Redesigning a minibinder against YncA

The target was L-amino acid N-acyltransferase YncA from Bacillaceae.

Target sequence: MTIRRATHNEIAIIRSYGDKVRDEASLGYLANSPYAAEELKGFNDYFISEDKGVIQGWVLVGESFDYYTSQTTGMILELYVFKEHRNRGLGKILIKSALSYFKHLGLNRIHLNVFSGNHAKKLYEKLGFKEVSTVMEKKI

Starting binder: RRRRLRRILEAFLDLIDAILEDQGVGPLDDDNRRVRIDEDDDGRVEVLVVVDDDDDGDYYEYIFEFDFDEDDNDFEFTWHTERRR

Predicted starting complex, target first:
């Protein structure tokens, strides 16, 4: 089992799944949304889980600077595990790897967004993430 | 080197504990194991956790290996388990 940064060629492969990953994570809300793809375009820090050269999943990390508090926040922007590798703790391991990476960088505030109904929320709560705010939508 | 090793271990202990927990073993500081930590000349860090099985002298080794590039903030983290007699 290896956790490491994705190579340039591997990032291209990972991004080829981008629409599927966003659709699954949003339970269809982001389906066919070019705007959602654009928001992640500037982030390249993918860490993969692989075993004997087989990519099992990945986590995308980033940083955000808050000018009001002068604090840098670590960001977990994407988490994906291929279906055949699910239910084996890889999601937890990938998140813990991201947290360890941020801790090594000296960042202690880590944010993520999770869509309503996404079962990954239970995983994040077990890992100590707490809700800070909720985005609510009304179509008129 | 010693400061580097400490920083790596402080950052990655929770990850090691999570992996050990998934293996049903418990955390690094549990009382039924031996832990060895080494850094080689290339700066690669190894954490070896030995958990004895009371039956037939078998034991399990959990090997965690870290290769960290400070210039690029890259890391490689490898782990595996072995059963020994």
């Amino acid at each position: 089992m290896t956790i490491r940064r994705a190579t340039h060629n591997e990032i291209a492969i990972i991004r080829s799944y981008g629409d599927k990953v966003r659709d699954e994570a949003s339970l269809g809300y982001l389906a066919n949304s070019p705007y959602a793809a654009e928001e992640l375009k500037g982030f390249n820090d993918y860490f993969i889980s692989e075993d004997k050269g087989v990519i099992q999943g990945w986590v995308l990390v980033g940083e955000s600077f808050d000018y009001y508090t002068s604090q840098t926040t670590g960001m977990i922007l994407e988490l994906y595990v291929f279906k055949e590798h699910r239910n084996r703790g890889l999601g937890k391991i990938l998140i813990k790897s991201a947290l360890s990476y941020f801790k090594h960088l000296g960042l202690n505030r880590i944010h993520l967004n999770v869509f309503s109904g996404n079962h990954a929320k239970k995983l994040y709560e077990k890992l100590g993430f707490k809700e800070v705010s909720t985005v609510m939508e009304k179509k008129i | 080197r010693r400061r580097r090793l400490r920083r790596i271990l402080e950052a990655f202990l929770d990850l090691i504990d999570a992996i050990l927990e998934d293996q049903g073993v418990g955390p690094l500081d549990d009382d039924n194991r031996r832990v060895r930590i080494d850094e080689d000349d290339d700066g690669r860090v190894e954490v070896l956790v030995v958990v004895d099985d009371d039956d037939d002298g078998d034991y399990y080794e959990y090997i965690f290996e870290f290769d960290f590039d400070e210039d690029d903030n890259d890391f490689e983290f490898t782990w595996h388990t072995e059963r020994r007699r």

Every structure and binding outcome described here was computed, not measured.

Round 1 tried R7Y+D22E+E70D on the starting design, the first reference. Binder Arg7 had rested against target His104, which Glu70 grazed, and Asp22 had formed a salt bridge with target Lys92. The replacements were predicted to hurt binding. Tyr7 only brushed target Lys103, Asp70 still grazed His104, and Glu22 lay against target Gly89. Losing both the packing and the charge pair probably contributed.

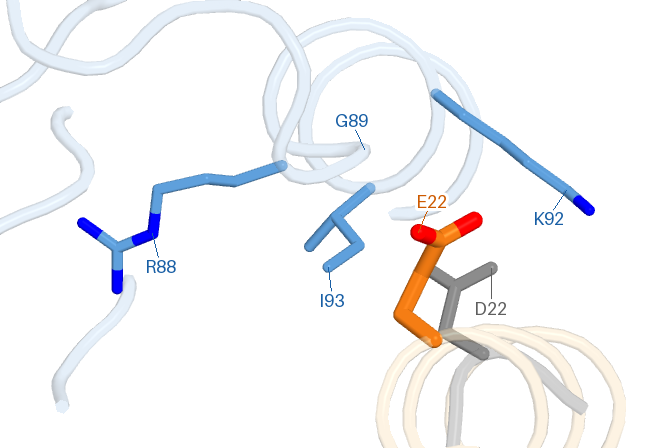
D22E near target Arg88, Gly89, Lys92 and Ile93, with the old side chain gray, the new one orange and target residues blue. The close-ups each come from a single predicted structure, whose polar contacts are dashed; a bond that most other predictions lack is treated as absent in the text.

Round 2 tested A11L+F12I+F68S. Binder Ala11 had nestled against target Lys103 and His104, its backbone hydrogen-bonded to target Ser100. Phe12 had touched Ser100, and Phe68 His104. The variant was modelled as a worse binder. Leu11 lost the hydrogen bond and His104, while Ile12 and Ser68 made no lasting contact. Crowding at position 11 and the removal of two rings were both plausible causes.

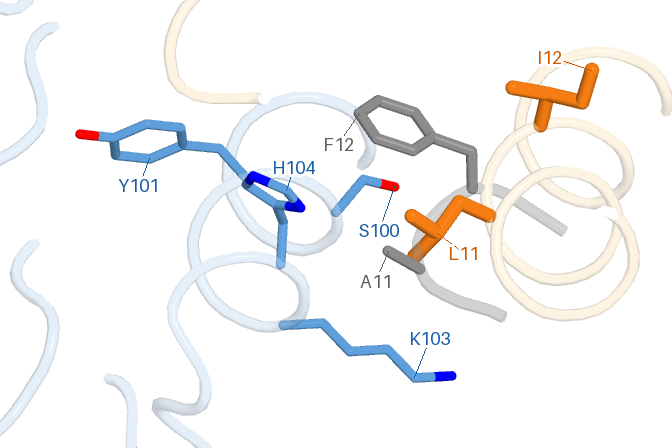
A11L and F12I near target Ser100, Tyr101, Lys103 and His104.

Round 3 introduced N73R+W79E in the binder's fourth strand. Asn73 had touched target Leu105 and made a backbone hydrogen bond to target Arg5. Trp79 had covered target Met1 and paired with its backbone. The predicted effect was stronger binding. Arg73 kept Leu105 and reached target Glu63, while Glu79 only skimmed Met1. The new salt bridge offered a likely explanation, though neither replacement was tested alone. This variant became the reference.

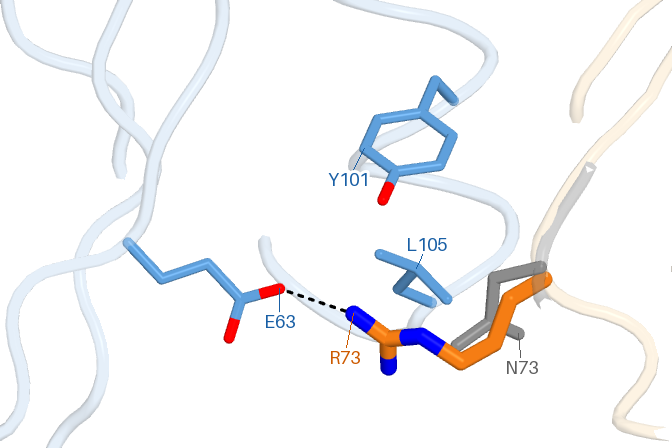
N73R near target Glu63, Tyr101 and Leu105.

Round 4 applied E10T+A18D+I19L to the binder's first helix. Glu10 had made a backbone hydrogen bond to target Lys103, Ala18 had touched target Lys96, and Ile19 had contacted target Met1 and Ile93. Binding was computed to be far weaker than the reference's. Thr10 kept its bond and Asp18 added a salt bridge with Lys96, but Leu19 lost Met1. Burying a carboxylate may have cost more than the charge pair returned.

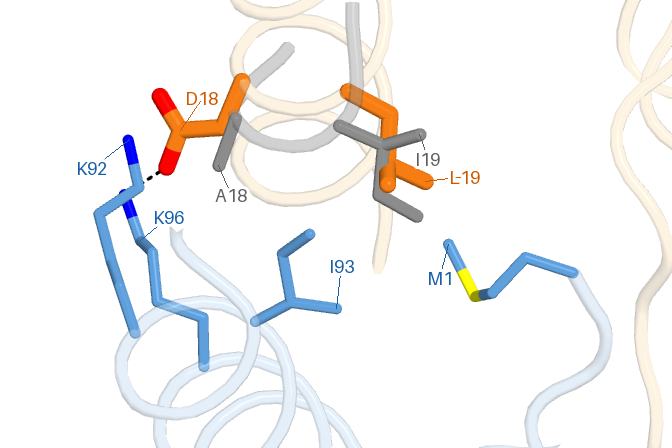
I19L and A18D near target Met1, Lys92, Ile93 and Lys96.

Round 5 made the single replacement I19V, where the binder met target Met1 and Ile93. The prediction was a gain in binding. Val19 kept both contacts, and binder Asp22 acquired a salt bridge with target Arg88 and a hydrogen bond to the backbone of target Gly89. The shorter side chain perhaps let the helix settle nearer that loop. Val19 was carried forward.

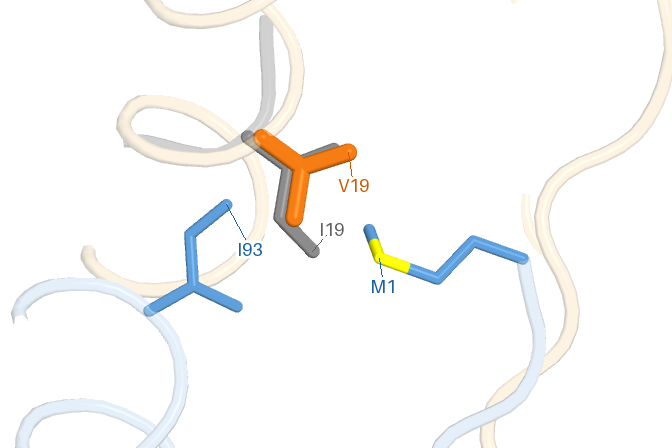
I19V beside target Met1 and Ile93.

Round 6 examined D72A in a binder loop, where the backbone of Asp72 had hydrogen-bonded to target His104. Relative to the reference, predicted binding deteriorated. Ala72 had no stable contact with the target. Aspartate often stabilizes turns, so it may have held the backbone in position for that bond.

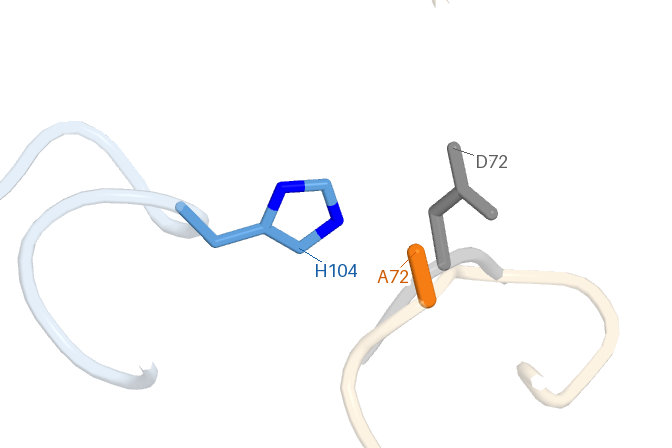
D72A near target His104.

Round 7 paired I8L+V50I. Binder Ile8 had grazed target His104, and Val50, in the second strand, had made no regular contact. The pair appeared to hurt binding in the model. Leu8 sat more fully against His104 and Ile50 stayed off the interface, so the contacts did not explain the loss.

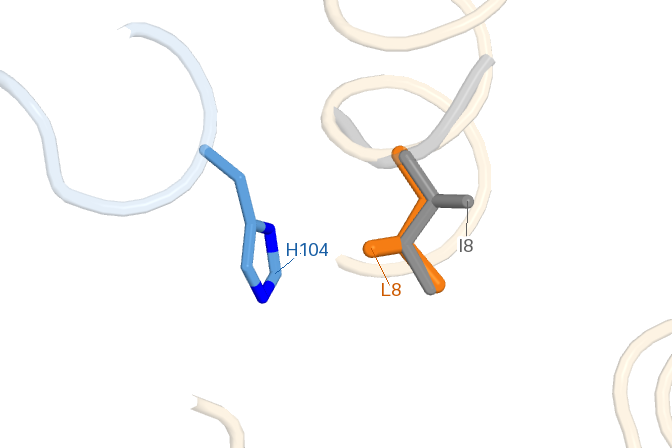
I8L beside target His104.

Round 8 tried A11S+F75L. Binder Ala11 had sat against target Ser100, Lys103 and His104, and Phe75 against target Ile3, Phe47 and Tyr101. The prediction marked this variant as a worse binder. Ser11 preserved the alanine's contacts, but Leu75 left Tyr101 and only brushed Ile3, Phe47 and nearby arginines. Looser hydrophobic packing in this combination may have been responsible.

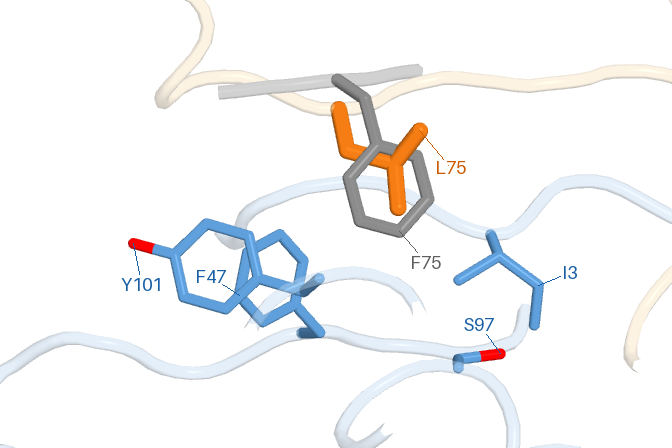
F75L near target Ile3, Phe47, Ser97 and Tyr101.

Round 9 combined R7L+F75L. Binder Arg7 had no dependable contact in the reference, whereas Phe75 lay on target Ile3, Phe47 and Tyr101. The expected effect was weaker binding. Leu7 stayed clear of the target and Leu75 merely grazed Ile3. Binder Leu15 also lost target Ile93, and Asp22 lost target Arg88 and Gly89, suggesting a wider shift in the fit.

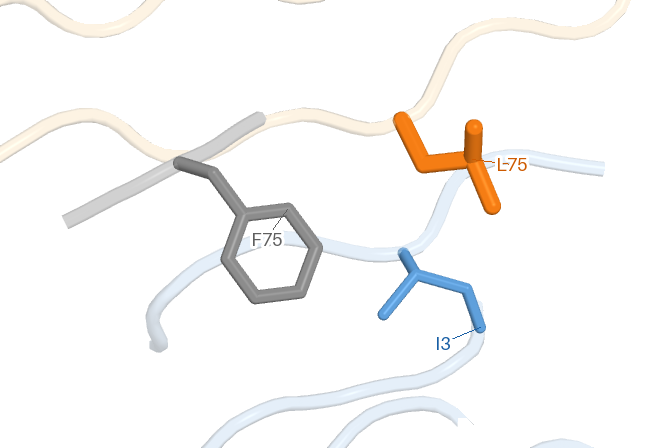
F75L near target Ile3, with the old binder laid onto the new pose.

Round 10 tested R7L+I63T, at helix and strand positions of the binder that had no consistent target contact. Computed binding was about on par with the reference, which was kept. Neither new residue engaged the target. This apparent tolerance of Leu7 pointed to F75L as the likelier liability in round 9.

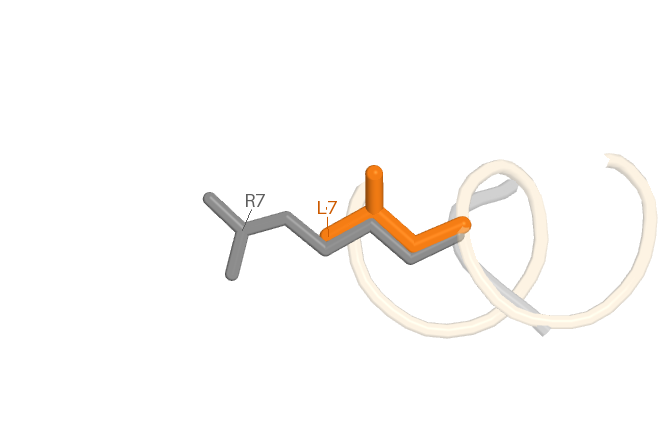
R7L, with no target residue close enough to be drawn.

Round 11 introduced D14N+L15R. Binder Asp14 had skimmed target Lys96, while Leu15 had been tucked against target Ile3, Ile93, Lys96 and Ser97. The prediction was a large loss in binding. The variant could not be placed reliably on the target, so its contacts were unknown. Forcing a long, positive side chain into a partly hydrophobic site beside a lysine was a plausible cause.

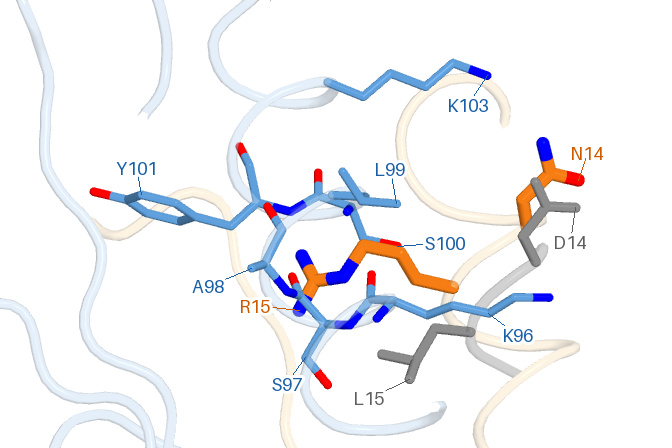
L15R and D14N near target Lys96, Ser97 and Ser100, with the variant laid onto the earlier design's pose.

Round 12 applied A11V+A18V. Binder Ala11 had faced target Ser100, Lys103 and His104, and Ala18 target Lys96. Predicted binding declined. Val11 kept its partners and Val18 added target Lys92 and Ile93, yet binder Leu15 lost Ile93 and Phe75 lost target Ile3. The extra bulk may have propped the surfaces apart, and valine also favors a helix less than alanine does.

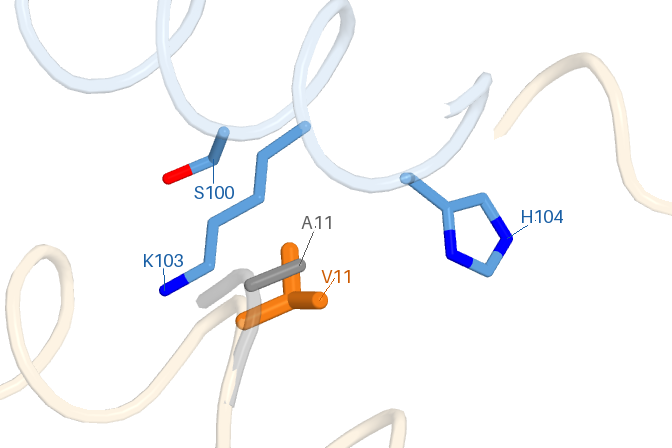
A11V beside target Ser100, Lys103 and His104.

Round 13 tried R73D+D74E+E79W. Binder Arg73 had touched target Leu105 and formed a salt bridge with target Glu63, Asp74 had formed one with target Arg5, and Glu79 had paired with the backbone of target Met1. The combination was predicted to hurt binding greatly. Both salt bridges vanished, although Asp73 and Glu74 touched Arg5. Trp79 spread over target Met1, Ile3 and Ile93, while binder Leu15 and Val19 lost Ile93. The missing charge pairs, and possibly competition from the tryptophan, could account for this.

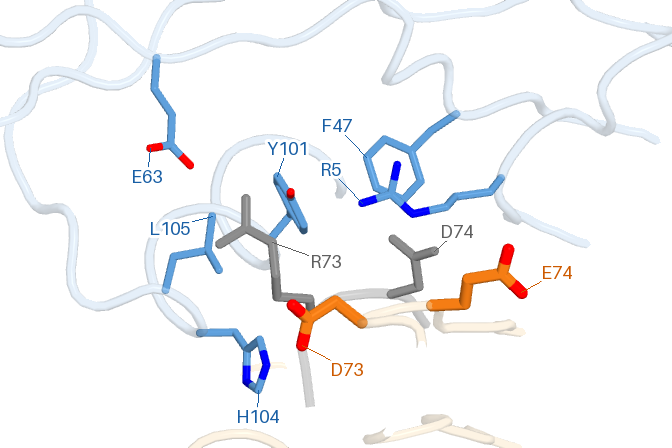
R73D and D74E near target Arg5, Glu63, Tyr101 and Leu105.

Round 14 combined I8L+L13E+F75L. Binder Ile8 had grazed target His104, Leu13 had been off the interface, and Phe75 had contacted target Ile3, Phe47 and Tyr101. The variant was modelled as a better binder and became the reference. Leu8 rested on His104, Glu13 made no lasting contact, and Leu75 kept only Phe47. Binder Phe68 now reached target Tyr101 and Leu105, and Glu70 hydrogen-bonded to His104, although Asp22 lost target Arg88 and Gly89. This repacking may have compensated for the smaller residue at 75. Both I8L and F75L had appeared in losing variants, so their value seemed to depend on context, and no single replacement could be credited.

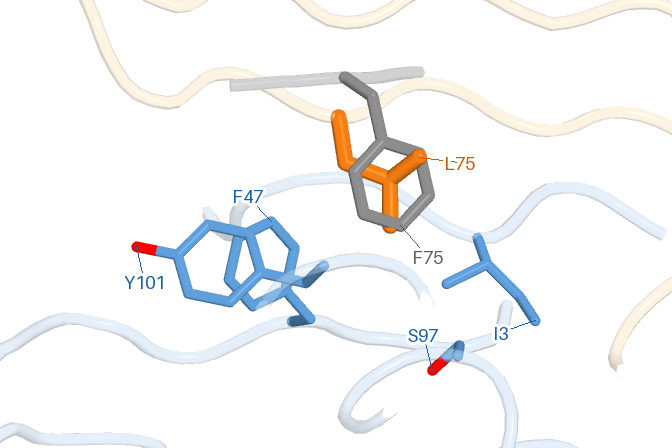
F75L near target Ile3, Phe47, Ser97 and Tyr101.

Round 15 tested L15F+E21R. Binder Leu15 had fitted against target Ile93, Lys96 and Ser97, and Glu21 had formed a salt bridge with target Lys92. Binding was computed to be far weaker than the reference's. No trustworthy bound arrangement emerged. The ring may have overfilled the leucine's site, and Arg21 may have repelled Lys92.

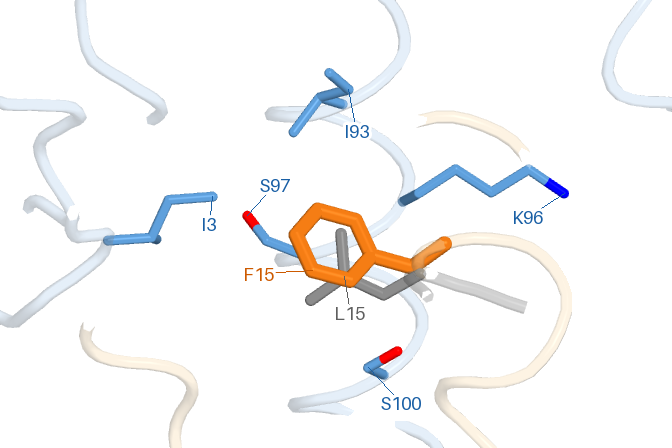
L15F near target Ile3, Ile93, Lys96, Ser97 and Ser100, with the variant laid onto the earlier design's pose.

Round 16 examined R7L alone, where binder Arg7 had just brushed target His104. The prediction was essentially no change in binding. Leu7 touched His104 just as lightly, and binder Phe12 gained contact with it. Position 7 was probably too peripheral to matter much, and the reference stayed.

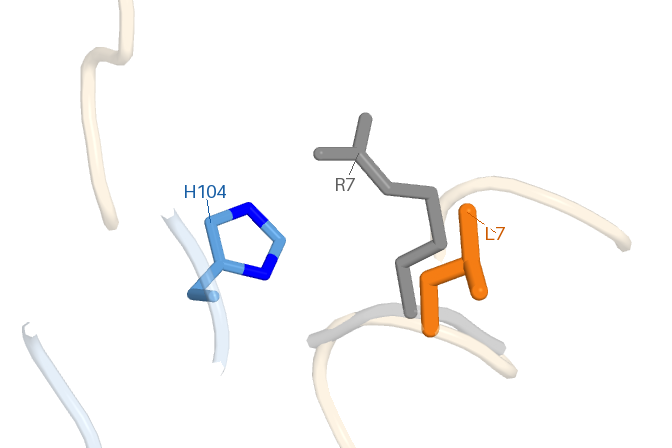
R7L near target His104.

The best design was the round 14 variant, carrying I8L+L13E+I19V+N73R+F75L+W79E. It was predicted to bind far better than the start, with a confidently modelled interface.

Final binder: RRRRLRRLLEAFEDLIDAVLEDQGVGPLDDDNRRVRIDEDDDGRVEVLVVVDDDDDGDYYEYIFEFDFDEDDRDLEFTEHTERRR

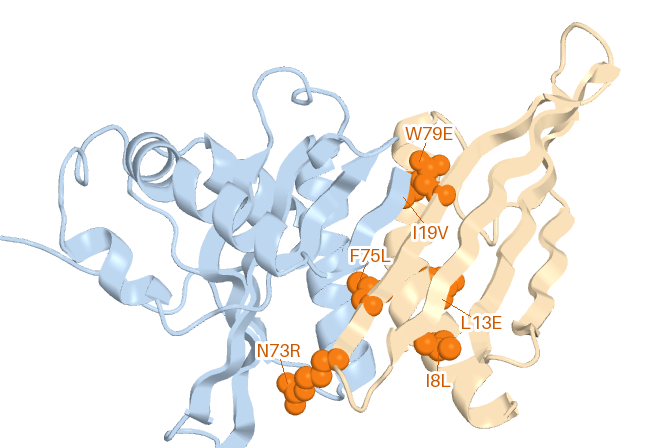
The final complex, with the target pale blue, the binder pale orange and side chains that differ from the start as orange spheres.

Overall, the predictions favored a binder helix fitted closely to the target's surface from Lys92 to His104. That meant alanine at binder positions 11 and 18, leucine at 15, valine at 19, and an acidic residue at 21 facing target Lys92. Variants with bulkier or charged residues at 11, 15 or 18 fared worse, even when they added contacts, though those replacements always came in combinations.

The predictions also favored a binder strand paired with the target's first strand, with Phe77 on target Ile3, Thr78 bonded to target Thr2 and Glu79 beside target Met1. The best design placed arginine at binder position 73 to reach target Glu63, and kept Asp72, where alanine was unfavorable. Binder Leu8, Phe68 and Glu70 gathered around target His104, while position 75 offered a hydrophobic side chain to target Phe47, with leucine succeeding only alongside Leu8 and Glu13. Replacements that gave up the charge pairs with target Glu63 or Lys92 were generally best avoided, unless other contacts made up for them.